The target is a bacterial DNA-binding transcriptional regulator of the ArsR family.

Target sequence: MTGDVFAALASPVRRELTSLLLSGPRPVNDLAAHFTMSRPSVSEHLRVLRDAGLVTERRHGRRRVYSLEPAPLRELSEWLTPYERFWRERLAGLRDLLDEEDL

Starting antibody Fv, numbered sequentially along each chain: VH: EVQLVQSGAEVKKPGESLKISCKGSGYTFTDYPIGWVRQMPGKGLEWMGIIYLHWSIIRYSPSFQGQVTISADKSITTAYLQWSSLKASDTAMYYCARAADLDSLLVFDLWGQGTLVTVSS VL: DIVMTQTPLSSPVTLGQPASISCRSSQSLVSSDGDNFLSWLQQRPGQPPRLLIYEASTRFSGVPDRFSGSGAGTDFTLKISRVEAEDVGVYYCMQSYMIPYTFGGGTKVEIK

Predicted starting complex, target first:
């Protein structure tokens, strides 16, 4: 089953994992160092991210190295676009109200 | 040669501080976490904790949390194990070991020669 | 904490004969990918431990093929097909499934 990007990023653990990969590819045990859960539990989170297309796994010798895939994050960005406009309109409205106070 | 070389044997009194060292050479030091293992006289092995050098993350066994300090100086490729106040029960052999990433497992593939610590009044 | 139980505590063996060491964990050490987070170490008299087997059955580089590991989940076995004088020492299983990492109590192999 292919994973859903929104479902994959619902977990704080999985959001932290993607954040750690922003600086470049990392071996699985380097990522696991950031968590106190069992090593297989970290691998299961990475599988959910991979099934959603958010990370890729590559073997380098005997190491499993994970890389962030940015393209699926476009779906999240597109989803947020109308909410960003809503924010901006609220801030612009607040600015207009404050400017109208006239000291 | 790929190796971990530990500091020499120590004879101490209760209450004294101690810092023992583990120097890695012949490999990229920061690529491998360093773990510490205690072996009490005539007993088995006990994992004390591990330092992940890339991120400077330290994880302790609950049995040793607050009892010792693990640290490293990456500029001289050296890891440390430190007591602020030794007890007679700290008498043991202490090993450092590097952890290699083998088939997604973290595996201690290289061990130091050990540092014998003797604490007696 | 995962408890690792080894048997026997001592294994006196005639030279050239096989030895078999059992290790049992208090919970499963296998991941959903089928990886077993179990290693075997050898500690010869007066020496540090050295890695023999990882992932339950994979021999580490430079380890003679007379050493073999088997098992999965909670039950693991180390076998020495023909014990040699240099095989004298204490053998430990170790789990790396979760912190704290834990060892079995050790099995002393000696020549009788």
């Amino acid at each position: 089953m292919t994973g859903d990007v929104f479902a994959a990023l619902a977990s704080p653990v999985r959001r932290e994992l993607t954040s750690l990969l922003l600086s470049g590819p990392r071996p699985v045990n380097d990522l696991a160092a950031h968590f106190t859960m069992s090593r297989p539990s970290v691998s299961e989170h990475l599988r959910v991210l991979r099934d959603a297309g958010l990370v890729t796994e590559r073997r380098h010798g005997r190491r499993r190295v994970y890389s962030l895939e940015p393209a699926p994050l476009r779906e999240l960005s597109e989803w947020l676009t109308p909410y960003e406009r809503f924010w901006r309109e609220r801030l612009a409205g607040l600015r207009d109200l404050l400017d109208e106070e006239d000291l | 040669e790929v190796q971990l070389v530990q500091s020499g044997a120590e004879v101490k009194k209760p209450g004294e501080s101690l810092k023992i060292s583990c120097k890695g050479s012949g490999y990229t030091f920061t690529d491998y976490p360093i773990g510490w293992v205690r072996q009490m006289p005539g007993k088995g092995l006990e994992w004390m904790g591990i330092i992940y050098l890339h991120w400077s993350i330290i994880r302790y066994s609950p049995s040793f949390q607050g009892q010792v300090t693990i640290s490293a100086d990456k500029s001289i490729t050296t890891a440390y194990l430190q007591w602020s106040s030794l007890k007679a029960s700290d008498t043991a052999m202490y090993y450092c070991a590097r952890a290699a990433d083998l088939d997604s497992l973290l595996v201690f593939d290289l061990w130091g020669q050990g540092t014998l610590v003797t604490v007696s009044s | 904490d995962i408890v690792m139980t080894q048997t026997p505590l001592s294994s006196p063996v005639t030279l050239g004969q096989p030895a078999s060491i059992s290790c049992r964990s208090s919970q499963s050490l296998v991941s959903s990918d089928g990886d077993n987070f179990l290693s075997w170490l050898q500690q010869r008299p007066g020496q540090p431990p050295r890695l023999l087997i990882y992932e339950a059955s994979t021999r580490f580089s430079g380890v003679p093929d007379r050493f073999s590991g088997s098992g999965a989940g909670t039950d693991f076995t180390l076998k020495i097909s023909r014990v040699e004088a240099e095989d004298v020492g204490v053998y430990y299983c170790m789990q790396s499934y979760m912190i704290p990492y834990t060892f079995g109590g050790g099995t002393k192999v000696e020549i009788k």

All structures and effects on binding described here are computed predictions, not measurements.

Trial 1 puts tyrosine in place of light-chain Ser31, a CDR-L1 residue that rests against target Pro40. Computed binding goes down sharply from that of the starting design, which serves as the baseline. The variant has no reliable bound arrangement, but a plausible reason for the loss is that a large ring does not fit where serine sits.

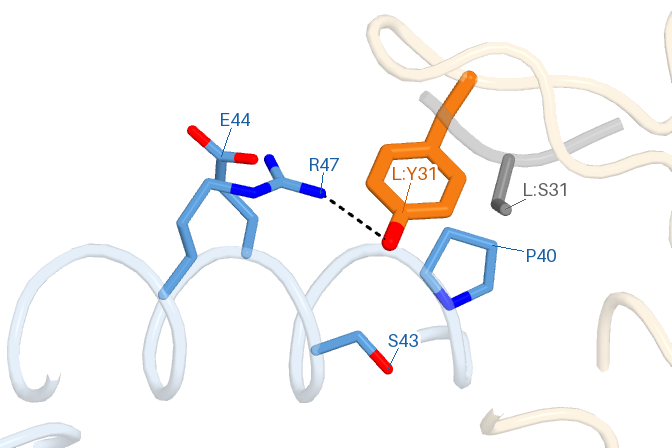
Tyrosine (orange) in place of light-chain Ser31 (gray), with target Pro40, Ser43, Glu44 and Arg47 (blue). These views use one predicted model apiece and draw its polar contacts as dashes; the text counts only contacts that most of the models share.

Trial 2 tests phenylalanine in place of the same light-chain Ser31, next to target Pro40. This variant is a far poorer predicted binder than the baseline, and it cannot be placed on the target with confidence. Rings with and without a hydroxyl fare alike, which is consistent with a shortage of room.

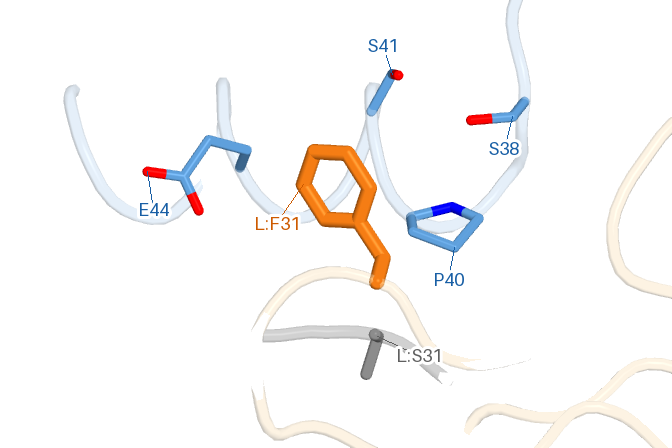
Phenylalanine in place of light-chain Ser31, overlaid on the baseline pose, with target Ser38, Pro40, Ser41 and Glu44.

Trial 3 combines tyrosine in place of heavy-chain Ile57 with glutamate in place of light-chain Ser31. The isoleucine, in CDR-H2, lies against target Ala33 and His34, while the serine meets target Pro40. The pair is predicted to impair binding severely, leaving the bound position uncertain. Both new side chains are larger and may crowd the interface, but their effects cannot be separated.

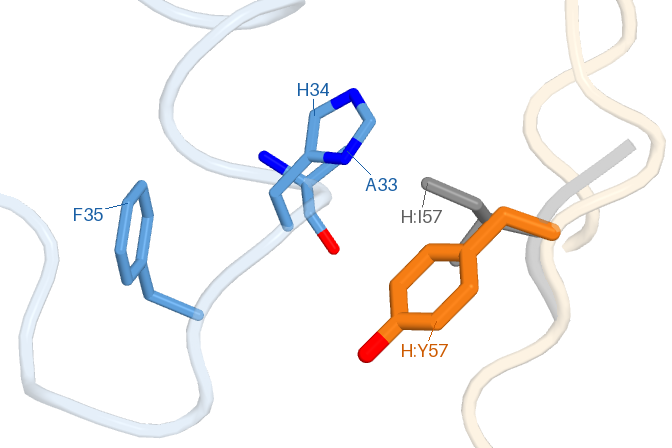
Tyrosine in place of heavy-chain Ile57, overlaid on the baseline pose, with target Ala33, His34 and Phe35.

Trial 4 introduces asparagine in place of both heavy-chain Trp55 and heavy-chain Asp101. The CDR-H2 tryptophan covers target Leu20, Arg26 and His34, and the CDR-H3 aspartate hydrogen-bonds to target Asn29 and touches Arg63. Computed binding falls steeply, and no dependable complex emerges. The variant gives up a broad aromatic surface and a negative charge near an arginine, and either loss could matter.

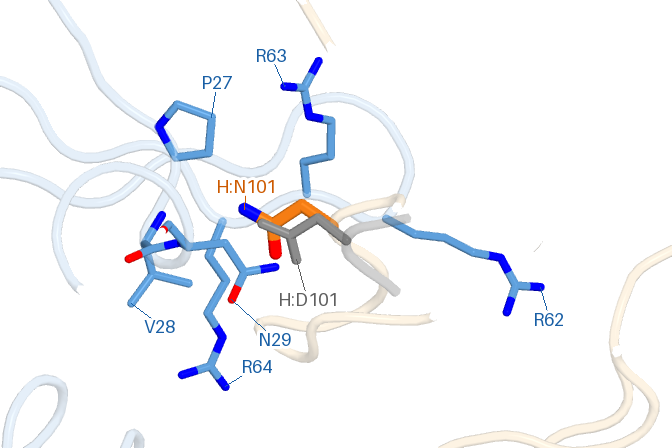
Asparagine in place of heavy-chain Asp101, with target residues including Val28, Asn29 and Arg63.

Trial 5 has leucine in place of light-chain Phe37, whose ring in CDR-L1 lies against target Arg39 and Pro40. The result is a much poorer predicted binder, with no trustworthy contacts to inspect. Since leucine is also hydrophobic, the site probably depends on the size and flat face of the ring, which suit packing against arginine and proline.

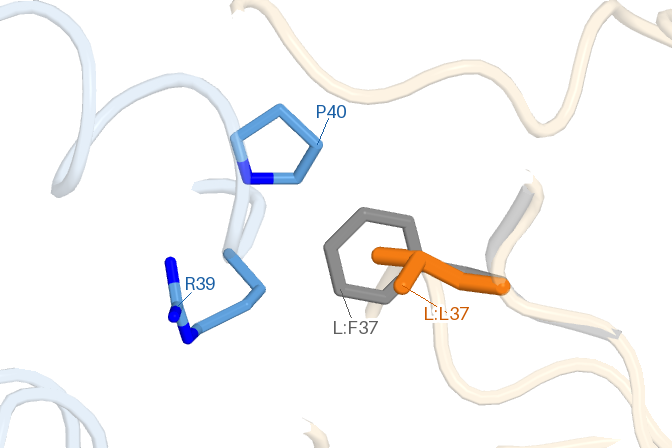
Leucine in place of light-chain Phe37, overlaid on the baseline pose, with target Arg39 and Pro40.

Trial 6 pairs serine in place of light-chain Phe37 with isoleucine in place of light-chain Tyr97. The phenylalanine touches target Arg39 and Pro40, while the CDR-L3 tyrosine contacts target Ser38 and Pro40 and shares a backbone hydrogen bond with Arg39. Predicted binding is greatly impaired, and the complex is poorly defined. Removing both rings likely strips away the packing around target Pro40, although the tyrosine's own share is unknown.

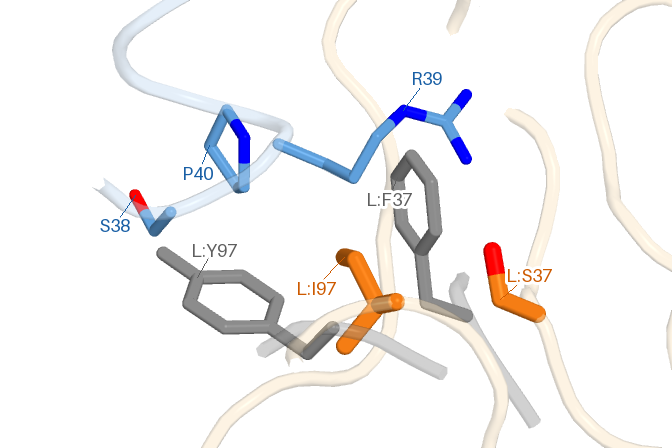
Serine in place of light-chain Phe37 and isoleucine in place of light-chain Tyr97, with target Ser38, Arg39 and Pro40.

Trial 7 alters CDR-H2, with arginine in place of heavy-chain Trp55 and glutamate in place of heavy-chain Arg59. In the baseline, the tryptophan spans target Leu20, Arg26 and His34, and the arginine hydrogen-bonds to the backbone of target Ala33. Computed binding drops by a wide margin. Without a reliable structure the reasons are tentative: the new arginine may repel target Arg26, and glutamate cannot donate a hydrogen bond to a backbone carbonyl.

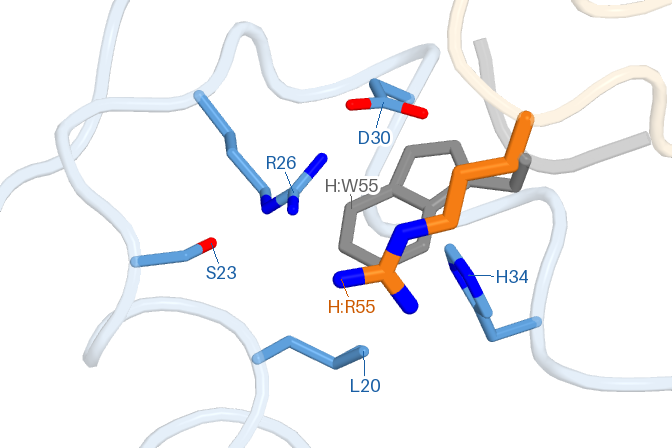
Arginine in place of heavy-chain Trp55, with target Leu20, Ser23, Arg26, Asp30 and His34.

Trial 8 uses glutamate in place of heavy-chain Asp101 and threonine in place of heavy-chain Asp103. The first aspartate contacts target Asn29 and Arg63, and the second holds target Arg62 through a salt bridge and a backbone hydrogen bond. The variant is a far poorer predicted binder and has no settled position on the target. Threonine cannot form the salt bridge, and glutamate may be too long for the bond to target Asn29, so either could be responsible.

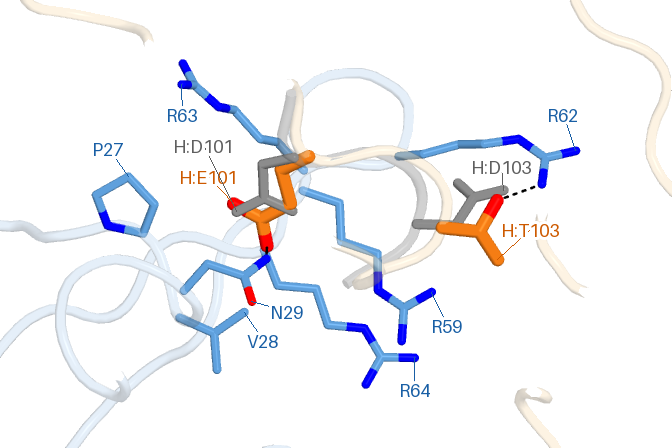
Glutamate in place of heavy-chain Asp101 and threonine in place of heavy-chain Asp103, with target residues including Asn29, Arg62 and Arg63.

Trial 9 puts proline in place of light-chain Asp35, which forms a salt bridge from CDR-L1 to target Arg64. Computed binding goes down, though less steeply than in the preceding trials. The new contacts are uncertain, but proline removes the charge and may also distort the loop.

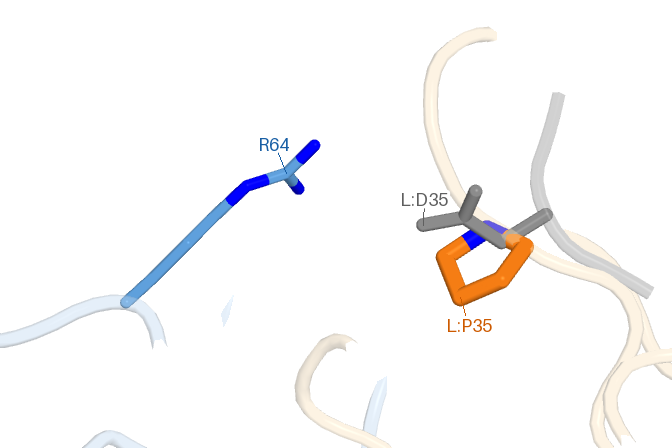
Proline in place of light-chain Asp35, with target Arg64.

Trial 10 tests tyrosine in place of heavy-chain His54, a CDR-H2 residue that only grazes target Asp30. Predicted binding is essentially unchanged, so the starting design remains the baseline. The tyrosine reaches target Arg26, but this added packing apparently brings little net benefit by itself.

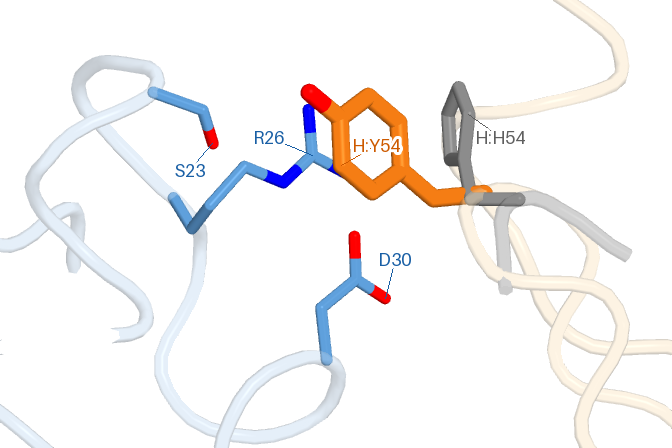
Tyrosine in place of heavy-chain His54, with target Ser23, Arg26 and Asp30.

Trial 11 combines tyrosine in place of heavy-chain His54, near target Asp30, with threonine in place of light-chain Tyr54, a framework residue that hydrogen-bonds to target Arg62. This variant is a far better predicted binder, and both replacements enter the baseline.

The new tyrosine again lies against target Arg26, and the threonine keeps a hydrogen bond to target Arg62. Elsewhere, heavy-chain Tyr52 and the backbone of heavy-chain Ala100 gain contacts with target Asn29, and heavy-chain Asp101 trades packing against target Arg63 for Pro27. Target Arg64 loses its salt bridge to light-chain Asp33 and its packing with heavy-chain Ser104. Because the heavy-chain replacement alone is neutral, the gain appears to need the threonine, whether by itself or in partnership. Its smaller side chain may let CDR-H3 settle more favorably against the target.

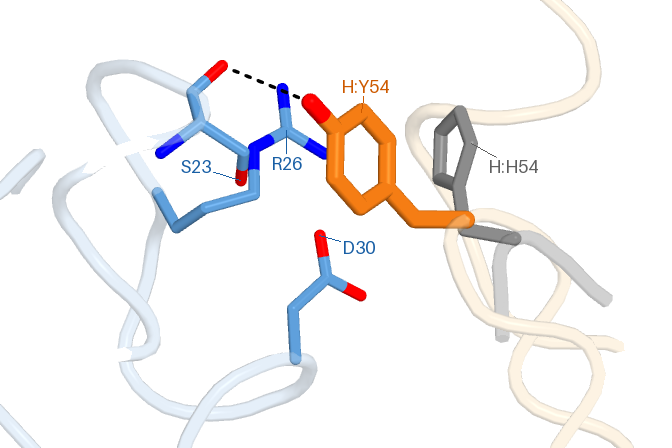
Tyrosine in place of heavy-chain His54 in trial 11, with target Ser23, Arg26 and Asp30.

Trial 12 introduces leucine in place of heavy-chain Tyr52 in CDR-H2 and threonine in place of heavy-chain Leu106 in CDR-H3. Both original residues touch target Asn29, and the tyrosine also meets Ala33. Computed binding falls far below the new baseline, and no credible bound arrangement is found. The smaller side chains may together leave target Asn29 loosely enclosed.

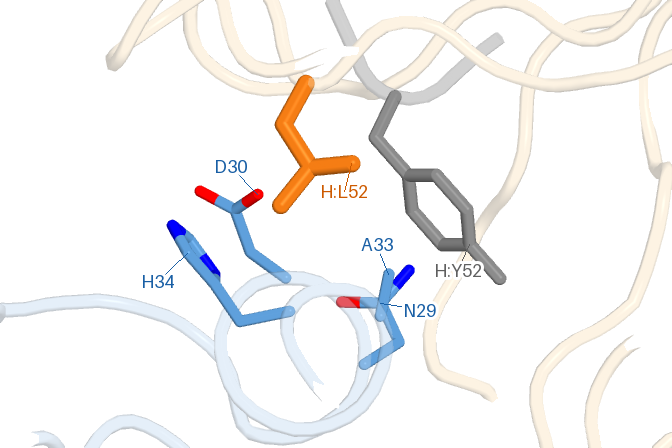
Leucine in place of heavy-chain Tyr52, with target Asn29, Asp30, Ala33 and His34.

Trial 13 has tyrosine in place of heavy-chain Asp103 and asparagine in place of heavy-chain Ser104. The aspartate engages target Arg62 through charge, packing and backbone pairing, while the serine makes a backbone hydrogen bond to target Arg39. These replacements are predicted to impair binding heavily, and their contacts cannot be assigned reliably. As in trial 8, losing the charge that faces target Arg62 is a plausible cause, but neither trial isolates it.

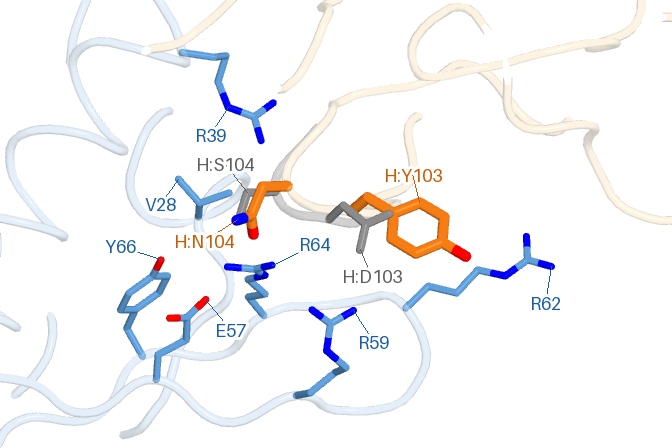
Tyrosine in place of heavy-chain Asp103 and asparagine in place of heavy-chain Ser104, with target residues including Arg39, Arg62, Arg64 and Tyr66.

Trial 14 puts tryptophan in place of heavy-chain Leu106, which sits against target Asn29. The variant is a poorer predicted binder. Tryptophan still touches that asparagine, and new hydrogen bonds appear elsewhere, but the contacts gained in trial 11 with target Asn29 and Pro27 disappear. The bulky ring probably nudges the neighboring residues out of their favorable arrangement.

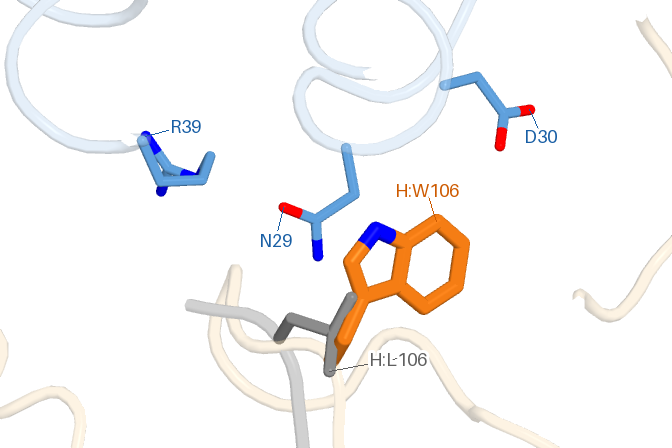
Tryptophan in place of heavy-chain Leu106, with target Asn29, Asp30 and Arg39.

Trial 15 tests aspartate in place of heavy-chain Ser104, whose contact in the baseline is the backbone hydrogen bond to target Arg39. Computed binding goes up, and the replacement is carried forward. The aspartate keeps that bond, forms a salt bridge with target Arg64, hydrogen-bonds to Tyr66 and fits against Val28 and Tyr66. A likely reason for the gain is that it supplies target Arg64 with an acidic partner, a role that light-chain Asp33 gives up in trial 11.

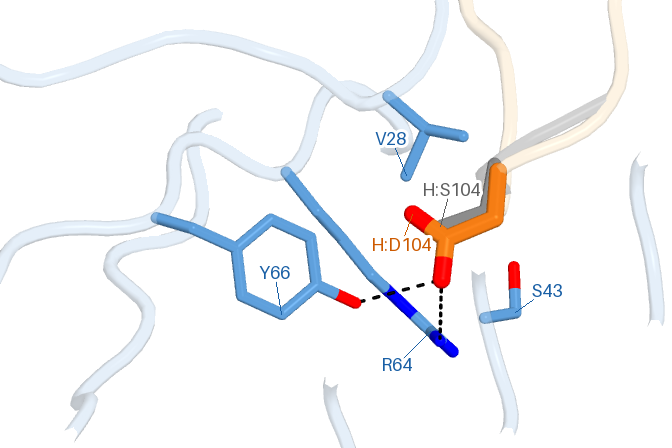
Aspartate in place of heavy-chain Ser104, with target Val28, Ser43, Arg64 and Tyr66.

Trial 16 uses glutamine in place of heavy-chain Trp55, which now covers target Leu20, Arg26, Asp30 and His34. The replacement is predicted to impair binding. Glutamine hydrogen-bonds to target Asp30 and still touches His34, and heavy-chain Tyr54 gains a hydrogen bond to target Arg26. However, glutamine does not pack against target Leu20 or Arg26, and heavy-chain Ala100 loses its bond to target Asn29. The added polar contacts seem unable to make up for the broad ring.

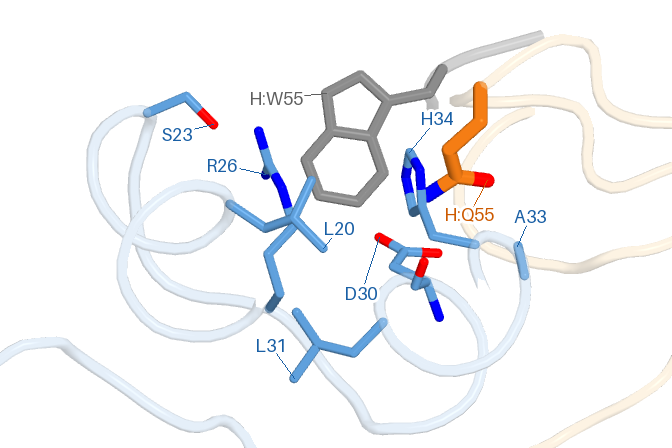
Glutamine in place of heavy-chain Trp55, with target residues including Leu20, Arg26, Asp30 and His34.

Trial 17 puts aspartate in place of heavy-chain Trp55, over the same patch of target Leu20, Arg26, Asp30 and His34. Computed binding goes down sharply, and the baseline stands. Aspartate forms a salt bridge with target Arg26 and a hydrogen bond to His34, but the ring's packing is gone, as is the bond from heavy-chain Ala100 to target Asn29. It may fare worse than glutamine because it covers less surface and brings a negative charge close to target Asp30.

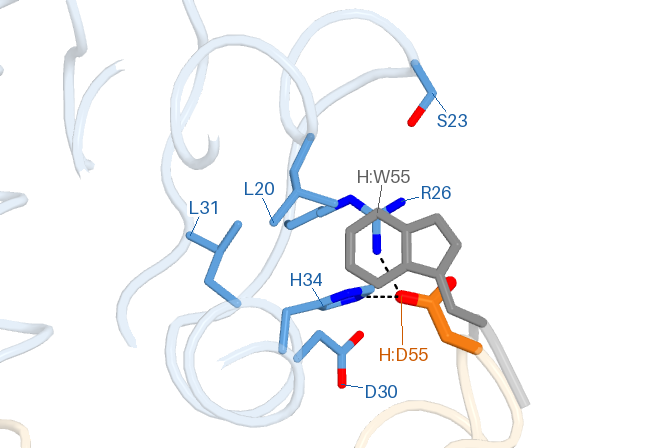
Aspartate in place of heavy-chain Trp55, with target residues including Leu20, Arg26, Asp30 and His34.

The best design overall is that of trial 15. It carries tyrosine in place of heavy-chain His54, aspartate in place of heavy-chain Ser104 and threonine in place of light-chain Tyr54. It is a far better predicted binder than the starting design, and its modelled interface is moderately confident.

Final sequence: VH: EVQLVQSGAEVKKPGESLKISCKGSGYTFTDYPIGWVRQMPGKGLEWMGIIYLYWSIIRYSPSFQGQVTISADKSITTAYLQWSSLKASDTAMYYCARAADLDDLLVFDLWGQGTLVTVSS VL: DIVMTQTPLSSPVTLGQPASISCRSSQSLVSSDGDNFLSWLQQRPGQPPRLLITEASTRFSGVPDRFSGSGAGTDFTLKISRVEAEDVGVYYCMQSYMIPYTFGGGTKVEIK

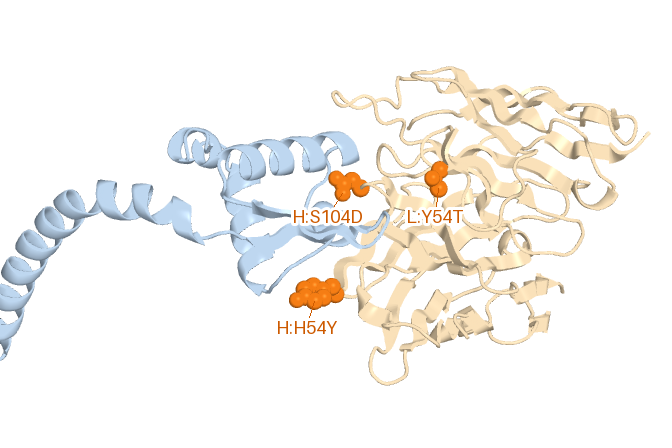
The final complex, with the target in pale blue, the binder in pale orange and the side chains that differ from the start as orange spheres.

Against this target, the predictions favor an acidic CDR-H3 facing the arginines. In the final model, heavy-chain Asp101, Asp103 and Asp104 pair with target Arg39, Arg62 and Arg64, respectively, although only the benefit of Asp104 is shown by a single replacement. Target Asn29 is held by backbone hydrogen bonds from this loop and flanked by heavy-chain Tyr52 and Leu106, with leucine preferred to tryptophan at the latter position. Beside target Arg62, a small polar threonine is favored at light-chain position 54, at least when heavy-chain position 54 is tyrosine.

Around this polar center, the predictions favor aromatic packing: heavy-chain Trp55 across target Leu20, Arg26, Asp30 and His34, and light-chain Phe37 and probably Tyr97 around target Pro40, with a small residue kept at light-chain position 31. They argue against adding bulk at that position, exchanging these rings for smaller or polar side chains, removing the CDR-H3 charges, or putting proline in place of light-chain Asp35. A new salt bridge or hydrogen bond looks most useful when it adds to the existing packing without sacrificing any of it.